# Designing a nanobody against the J domain of rice ERDJ7

A small helical protein poses an awkward chemical problem for a binder. Its surface mixes charged, polar and greasy side chains, and covering the greasy ones also strips water from their polar neighbours, which then need new partners. The target here was such a protein, the J domain of the DnaJ protein ERDJ7 from Oryza sativa subsp. japonica, and the binder was a nanobody.

Target sequence: DCYDLLGVKQDANVSEIKKAYYKLSLKHHPDKNPDPESRKLFVKIANAYEILKDESTRGQYDYAI

Starting nanobody sequence: QVQLVESGGGVVQPGRSLRLSCAASGFTGYILSMGWYRQAPGKQRELVARIHVEGGITNYADSVKGRFTISRDNSKNTMYLQMNSLKPEDTAVYYCAARIIDDGGRIYDHWGQGTQVTVSS

The predicted pose of the binder on its target:
Amino acid sequence: DCYDLLGVKQDANVSEIKKAYYKLSLKHHPDKNPDPESRKLFVKIANAYEILKDESTRGQYDYAI
Amino acid sequence: QVQLVESGGGVVQPGRSLRLSCAASGFTGYILSMGWYRQAPGKQRELVARIHVEGGITNYADSVKGRFTISRDNSKNTMYLQMNSLKPEDTAVYYCAARIIDDGGRIYDHWGQGTQVTVSS
């Protein structure tokens, strides 16, 4: 799930989620790591951040899981 | 060049339905999410509905929950908004938007030109 992808707890605040995303971006960003598997992972990480960074979208996600 | 083309707008009576379509083309990389926004005269543009490609998670404005349904056809990169039980307050220009991550890892928002929906007797 999105929390597992970012390596944060389900009760993480937005600041913690943002910091986790940036840390993973440094490791997996295509500019830093051209490995095709790293790119696939980065797209999943980016999608997880897009869902969790917005309180409204996050609320819908949390309800569905 | 990324293009988002909306269709399906028009003039309808209250209580009727419309289906909006948005076709995305000309992009590289991946679509992270797509959504519909609307702007009535004199009002700020507001989110109506969004769908996330991974996991299919949707988000709706409270004013449209239970009446509008967003969906996506992955094979055609086309998003739809089924608008049921339309009310005069749904009158607005409806914009398709897509958030795309390109091959270089950059995330960009793209907007369509808009399609008019008018709900009036």
């Amino acid at each position: 799930d999105c929390y597992d992808l970012l390596g944060v707890k389900q009760d993480a605040n937005v600041s913690e989620i943002k910091k986790a995303y940036y840390k993973l971006s440094l490791k997996h960003h295509p500019d830093k790591n051209p490995d095709p598997e790293s790119r696939k992972l980065f797209v999943k990480i980016a999608n997880a951040y897009e869902i969790l960074k917005d309180e409204s979208t996050r609320g819908q996600y949390d309800y569905a899981i | 060049q990324v293009q988002l083309v909306e269709s399906g707008g028009g003039v309808v009576q209250p209580g009727r339905s419309l289906r909006l379509s948005c076709a995305a083309s000309g992009f590289t990389g991946y679509i992270l999410s797509m959504g519909w926004y609307r702007q009535a005269p004199g009002k700020q543009r507001e989110l109506v509905a969004r769908i996330h490609v991974e996991g299919g998670i949707t988000n709706y404005a409270d004013s449209v929950k239970g009446r509008f349904t967003i969906s996506r056809d992955n094979s055609k990169n086309t998003m739809y908004l089924q608008m049921n039980s339309l009310k005069p307050e749904d009158t607005a220009v409806y914009y398709c938007a897509a958030r795309i991550i390109d091959d270089g890892g950059r995330i960009y928002d793209h907007w369509g030109q808009g399609t008019q929906v008018t709900v009036s007797s």

All structures and binding changes below were computed, and none was measured. Numbering runs sequentially along each chain, without an antibody scheme. Each variant was made from, and compared with, the best design so far, called the template.

Variant 1 placed threonine in place of Leu32 and leucine in place of Asn59, in the binder's first and second binding loops, CDR1 and CDR2. The starting design had no reliable placement on the target, so neither old residue had assignable contacts. The pair was predicted to weaken binding. The placement remained uncertain, leaving no structural explanation.

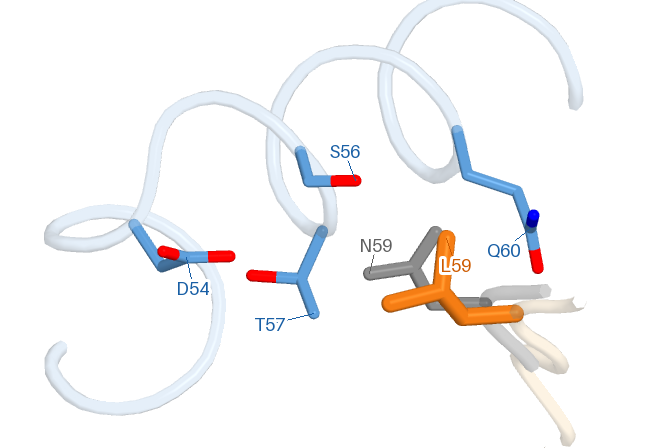
Leucine (orange) in place of the binder's Asn59 (gray), with target residues Asp54, Ser56, Thr57 and Gln60 (blue). Here and below, any dashes link polar atoms that lie close in one sampled model; only those that persist from model to model count as bonds in the text.

Variant 2 carried asparagine in place of both Thr58 in CDR2 and Arg99 in CDR3, again residues without known partners. The computed effect on binding was detrimental. No trustworthy arrangement of the complex emerged, and the starting design remained the template.

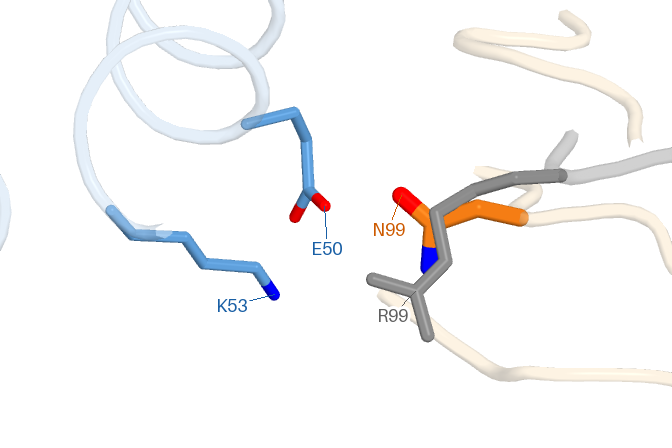
Asparagine in place of the binder's Arg99, with target Glu50 and Lys53.

Variant 3 had valine in place of Gly55 in CDR2 and tyrosine in place of Ile101 in CDR3, neither of which had defined contacts. Under these mutations, predicted affinity went up, and the variant became the template. The binder now settled into a definite position. Val55 lay against target Asn47 and hydrogen bonded to it through the backbone, while Tyr101 rested on target Phe42 and Val43. A broad ring plausibly suited that nonpolar patch, and valine may have steadied its loop, but their contributions could not be separated.

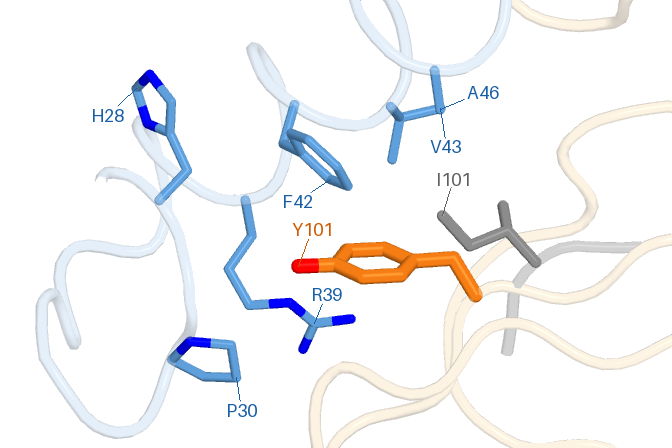
Tyrosine in place of the binder's Ile101, with target residues including Arg39, Phe42 and Val43.

Variant 4 put isoleucine in place of both Tyr30 and Tyr101. Tyr30, in CDR1, had leaned on target Arg39 and Val43, and Tyr101 on target Phe42 and Val43. In this variant, the modelled interaction was weakened. The binder could no longer be placed reliably, suggesting that at least one of the rings around target Val43 helped to seat it.

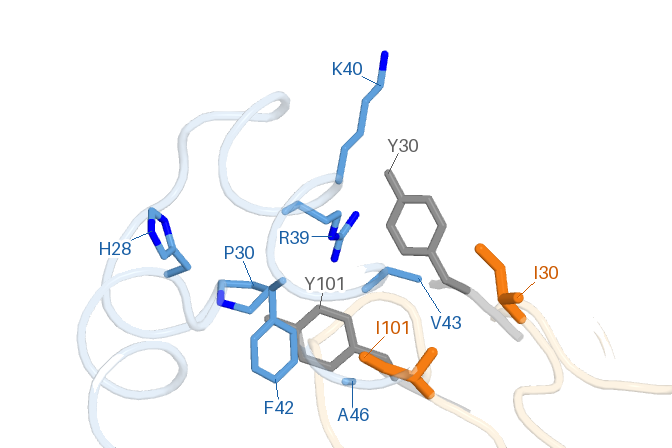
Isoleucine in place of the binder's Tyr30 and Tyr101, with target residues including Arg39, Lys40, Phe42 and Val43.

Variant 5 introduced leucine in place of Ile57 in CDR2, which had contacted target Ile51 and Tyr61, and tryptophan in place of Gly105 in CDR3, which had grazed target Pro30. Predicted binding was down against the template. Leu57 kept the same partners, and Trp105 spread over target His28, His29, Pro30 and Phe42. Elsewhere, binder Glu54 and Asn59 gained packing, but Leu32 left target Val43 and binder His52 let go of target Glu50. The new contacts may have come at the price of shifting the existing interface.

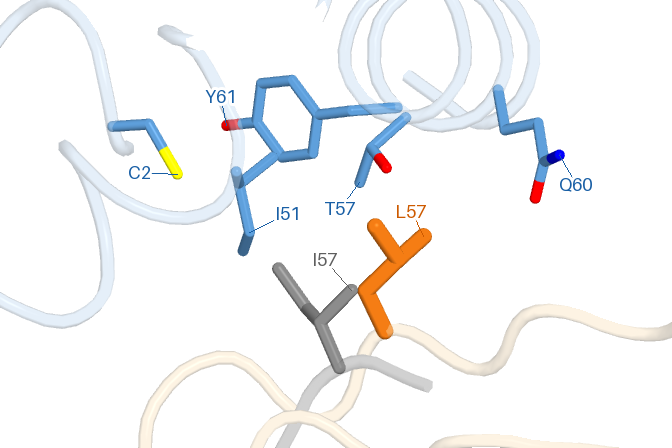
Leucine in place of the binder's Ile57, with target residues including Ile51 and Tyr61.

Variant 6 had tyrosine in place of Gly104, a CDR3 residue that had only brushed target His29 and Pro30. With this mutation, the complex was expected to be about as stable as before, and the template was kept. The ring made the same glancing contact, apparently finding little to grip. Binder His52 lost its hydrogen bond to target Glu50 with no evident net cost.

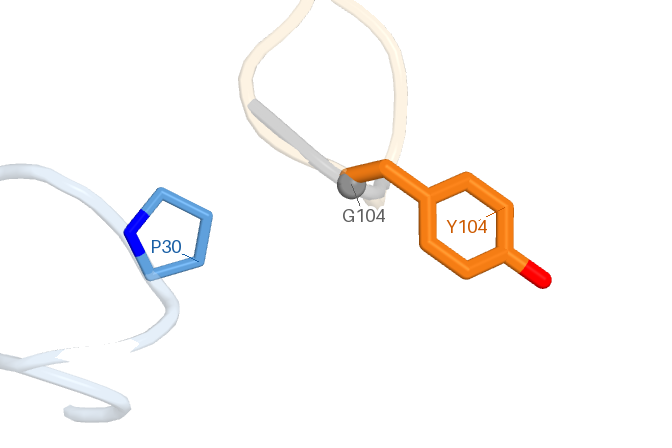
Tyrosine in place of the binder's Gly104, with target Pro30.

Variant 7 put proline in place of the same Gly104, at the edge of target His29 and Pro30. The mutation weakened predicted binding. Proline merely skimmed those residues and target Asp31, while target Arg39 lost both its packing with binder Tyr30 and its hydrogen bond to the backbone of binder Asp102. The hydrogen bond from binder His52 vanished too, but that loss had just been tolerated. More likely, proline's restricted backbone disturbed how CDR3 met target Arg39.

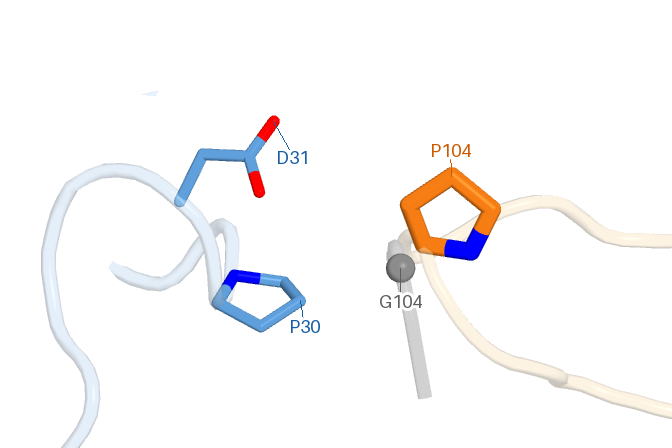
Proline in place of the binder's Gly104, with target Pro30 and Asp31.

Variant 8 carried phenylalanine in place of His52 in CDR2. The histidine had sat against target Asn47, Glu50 and Ile51, hydrogen bonding to the glutamate. The predicted effect on binding was favorable, and the mutation joined the template. Phe52 gave up the hydrogen bond but kept those neighbours and reached target Thr57. Binder Tyr30 and Glu54 gained contact with target Lys40 and Lys44, respectively, and the backbone of binder Val53 bonded to target Asn47. The larger, less polar ring probably filled this spot better and helped CDR2 settle.

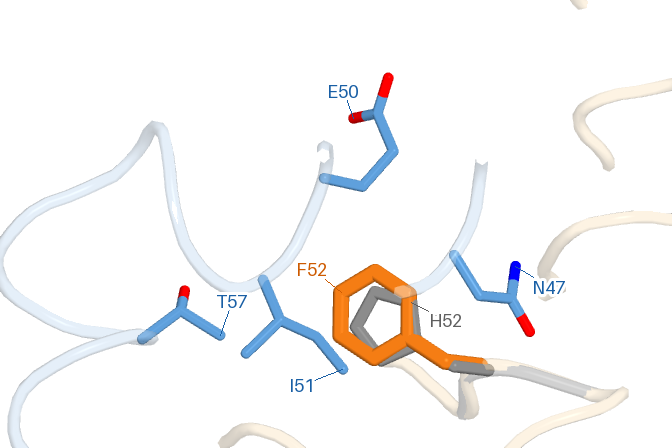
Phenylalanine in place of the binder's His52, with target Asn47, Glu50, Ile51 and Thr57.

Variant 9 combined threonine in place of Val55 with tryptophan in place of Asp103. The valine had held target Asn47 through packing and a backbone hydrogen bond, and the aspartate, in CDR3, had formed a salt bridge with target Arg39. Under these mutations, computed affinity fell sharply. No dependable binding position remained. Losing the charge pair, adding a bulky ring or making position 55 more polar could each have contributed.

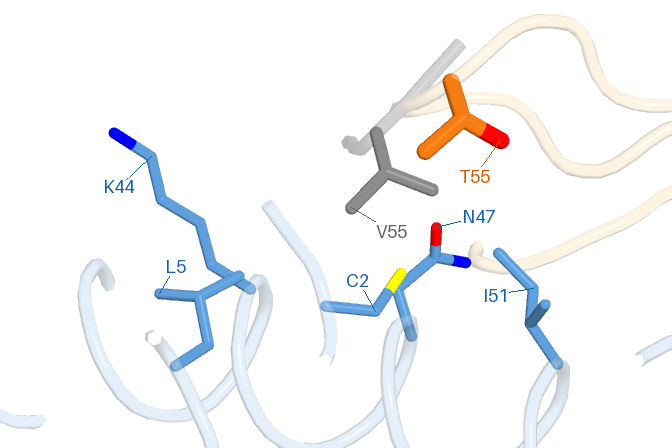
Threonine in place of the binder's Val55, with target residues including Lys44, Asn47 and Ile51.

Variant 10 had only isoleucine in place of Tyr101, whose ring had covered target Arg39, Phe42 and Val43. In this variant, the predicted interaction was greatly weakened. Ile101 still touched the two nonpolar residues but missed the arginine, and binder Tyr30, Leu32 and Phe52 lost their packing against target Lys40, Val43 and Asn47, respectively. This isolated the value of Tyr101, whose reach seemed to help position the other loops as well.

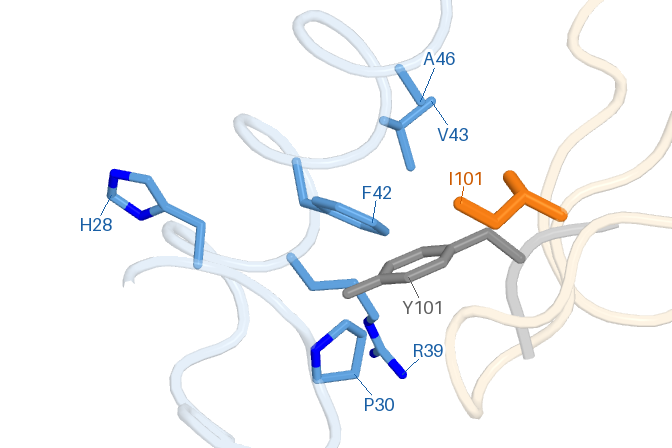
Isoleucine in place of the binder's Tyr101, with target residues including Arg39, Phe42 and Val43.

Variant 11 put leucine in place of Phe52, which had spanned target Asn47, Glu50, Ile51 and Thr57. Modelled binding was lower than the template's. Of these, leucine retained only Asn47 and Ile51, and binder Asn59 lost its hydrogen bond to target Gln60. Being hydrophobic was apparently not enough here without the breadth of a flat ring.

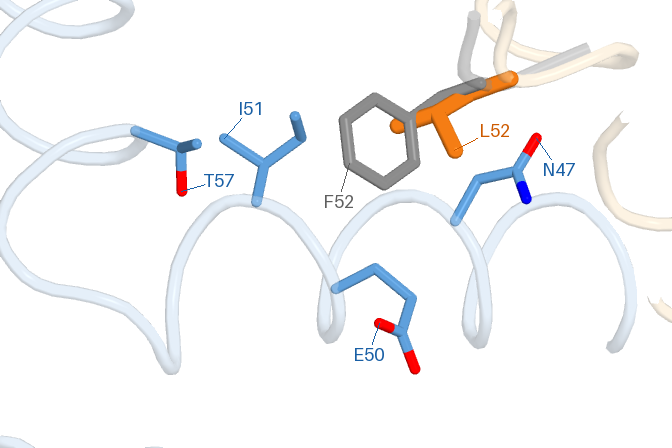
Leucine in place of the binder's Phe52, with target Asn47, Glu50, Ile51 and Thr57.

Variant 12 introduced phenylalanine in place of Arg99. The arginine had lain against target Glu50 in a salt bridge, though close to the like charge of target Lys53. With this mutation, the complex was expected to be less stable. Phe99 hardly reached the glutamate, and binder Tyr30 and Phe52 slipped off target Lys40 and Asn47, respectively. The salt bridge was probably worth more than any relief from repulsion.

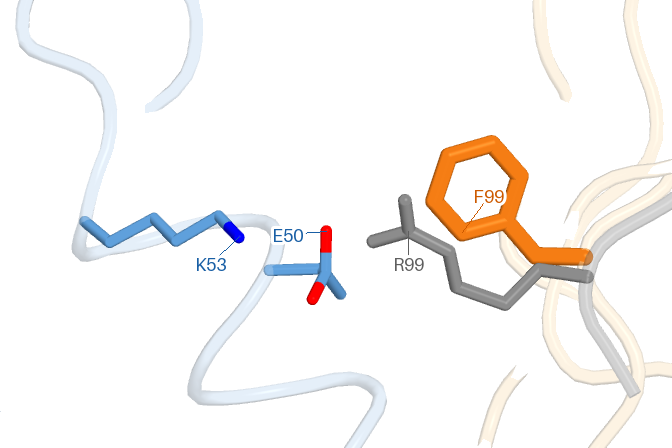
Phenylalanine in place of the binder's Arg99, with target Glu50 and Lys53.

Variant 13 had lysine in place of Tyr30, which had rested on target Arg39, Lys40 and Val43. The mutation was predicted to weaken binding severely. The binder's position became too uncertain to assign new contacts. A reasonable inference was that lysine both removed a packing surface and brought positive charge toward an already positive patch.

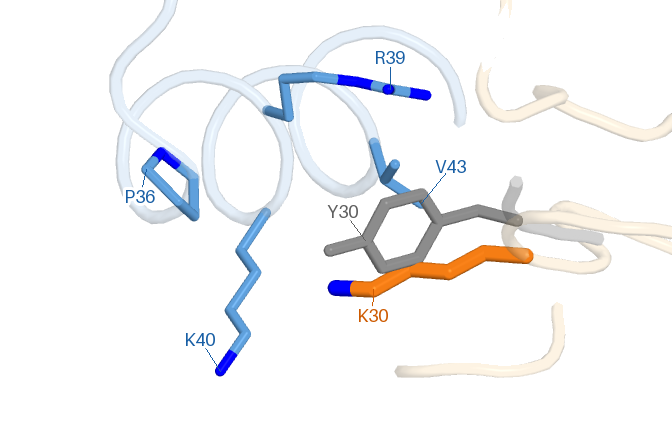
Lysine in place of the binder's Tyr30, overlaid on the template's pose, with target Pro36, Arg39, Lys40 and Val43.

Variant 14 paired tyrosine in place of Phe52 with asparagine in place of Tyr101. The first ring had touched target Asn47, Glu50, Ile51 and Thr57, and the second target Arg39, Phe42 and Val43. The computed effect on binding was detrimental. Tyr52 lost target Thr57, and binder Val53 lost its backbone bond to target Asn47. Asn101 left target Val43 but still touched Phe42 and hydrogen bonded to Arg39. Those bonds may explain why the penalty was milder than with isoleucine at 101, although the second mutation clouded the comparison.

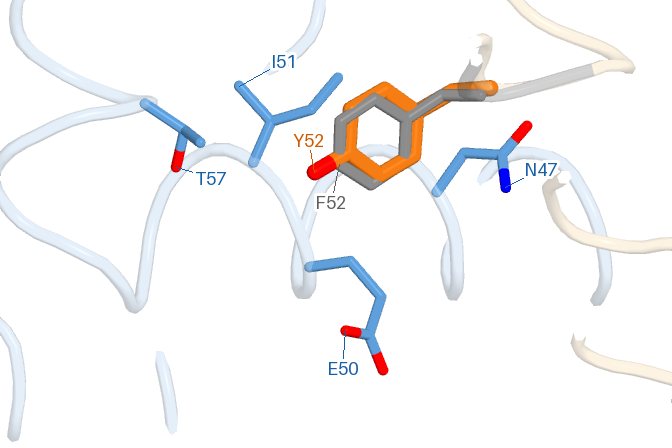
Tyrosine in place of the binder's Phe52, with target Asn47, Glu50, Ile51 and Thr57.

Variant 15 carried alanine in place of Phe52 and isoleucine in place of Tyr101, the rings that had covered the patches around target Ile51 and Phe42. Under these mutations, predicted affinity dropped steeply. The binder had no clear seat on the target, whereas it had kept one with Ile101 alone. That difference suggested that Phe52 also helped to anchor it.

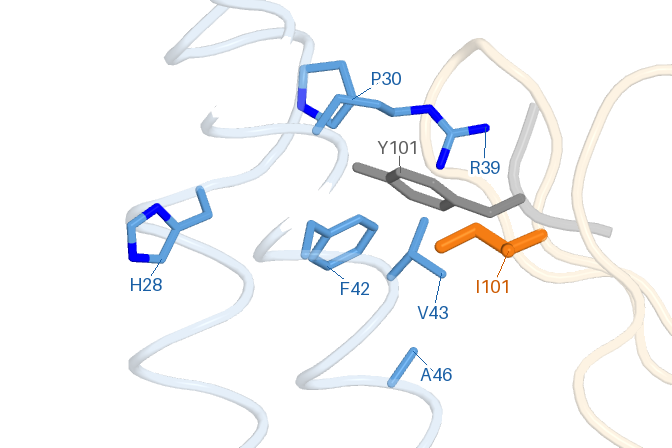
Isoleucine in place of the binder's Tyr101, with target residues including Arg39, Phe42, Val43 and Ala46.

Variant 16 put tyrosine in place of Leu32 and phenylalanine in place of Gly104. The leucine had nestled against target Val43 and Ala46, its backbone bonded to target Asn47, while the glycine had grazed target His29 and Pro30. In this variant, the modelled interaction was much weakened. Tyr32 contacted target Ala46 and Asn47 and hydrogen bonded to target Glu50 and the Ala46 backbone, while Phe104 found no lasting partner. Binder Tyr101 gained target Pro30, but binder Val53 and Glu54 lost their backbone bonds to target Asn47, and Glu54 left target Lys44. Bulk at 32 may have displaced CDR2, though neither mutation was tested alone.

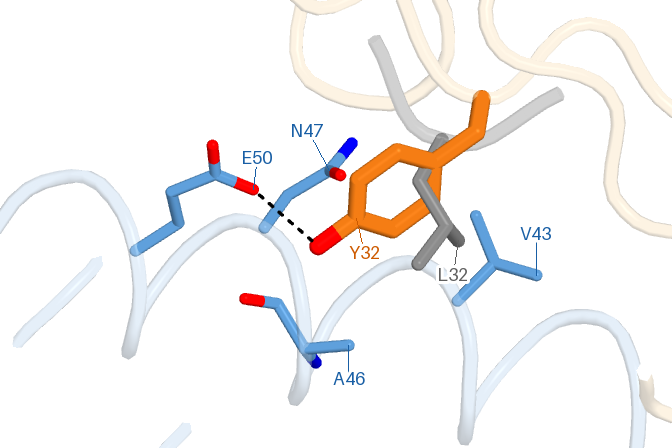
Tyrosine in place of the binder's Leu32, with target Val43, Ala46, Asn47 and Glu50.

Variant 17 had alanine in place of Glu54 and isoleucine in place of Asn59, both in CDR2. The glutamate had touched target Val43 and Lys44, with a backbone bond to target Asn47. The asparagine had rested on target Thr57, hydrogen bonding to it and to target Gln60. Predicted binding rose far above the template's, and both mutations were kept. Ala54 preserved the glutamate's contacts, while Ile59 replaced hydrogen bonds with packing against the same partners. Binder Ser33 gained a hydrogen bond and binder Arg50 a salt bridge, both with target Glu50, although binder Tyr30 left target Lys40. Together, the mutations may have allowed a closer fit around that target glutamate.

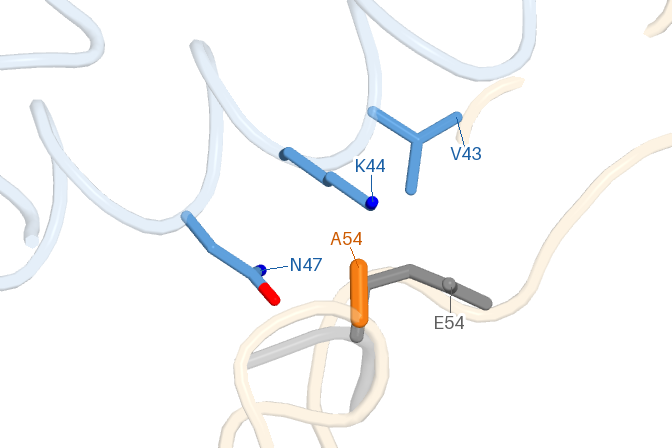
Alanine in place of the binder's Glu54, with target Val43, Lys44 and Asn47.

Variant 17 was the best design overall, predicted to bind far better than the start. It had acquired Phe52, Ala54, Val55, Ile59 and Tyr101, and its interface was modelled with confidence.

Final nanobody sequence: QVQLVESGGGVVQPGRSLRLSCAASGFTGYILSMGWYRQAPGKQRELVARIFVAVGITIYADSVKGRFTISRDNSKNTMYLQMNSLKPEDTAVYYCAARIYDDGGRIYDHWGQGTQVTVSS

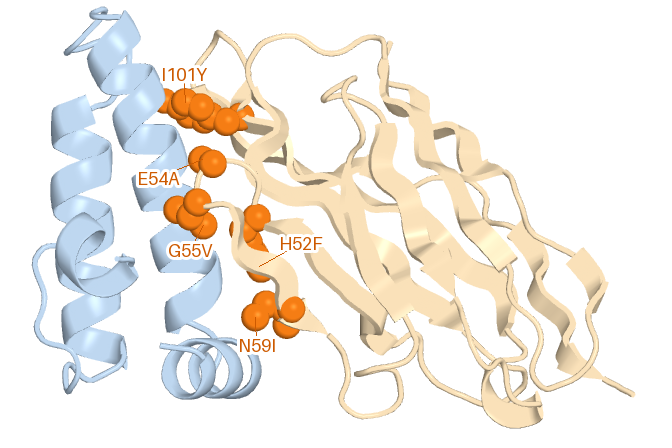
The final complex, with the target pale blue, the binder pale orange and side chains that differ from the start as orange spheres.

Against this target, the predictions favored well-placed aromatic rings: binder Tyr30 and Tyr101 around target Arg39, Phe42 and Val43, and binder Phe52 across target Asn47, Glu50, Ile51 and Thr57. The preferred design surrounded these with aliphatic side chains at 32, 54, 55, 57 and 59, although their individual contributions were not isolated. Its polar contacts centred on target Asn47, held by the backbones of binder residues 32 and 53 to 55, on target Glu50, met by binder Ser33, Arg50 and Arg99, and on target Arg39, met by binder Asp103 and the backbone of Asp102.

The predictions argued against shrinking those rings, placing positive charge at binder position 30, removing it from 99 or putting proline at 104. Large side chains at 32 and 103 to 105 brought no predicted gain in the combinations tried. Overall, the modelling favored snug packing that preserved the backbone hydrogen bonds and charge pairs, even when some side-chain hydrogen bonds were given up.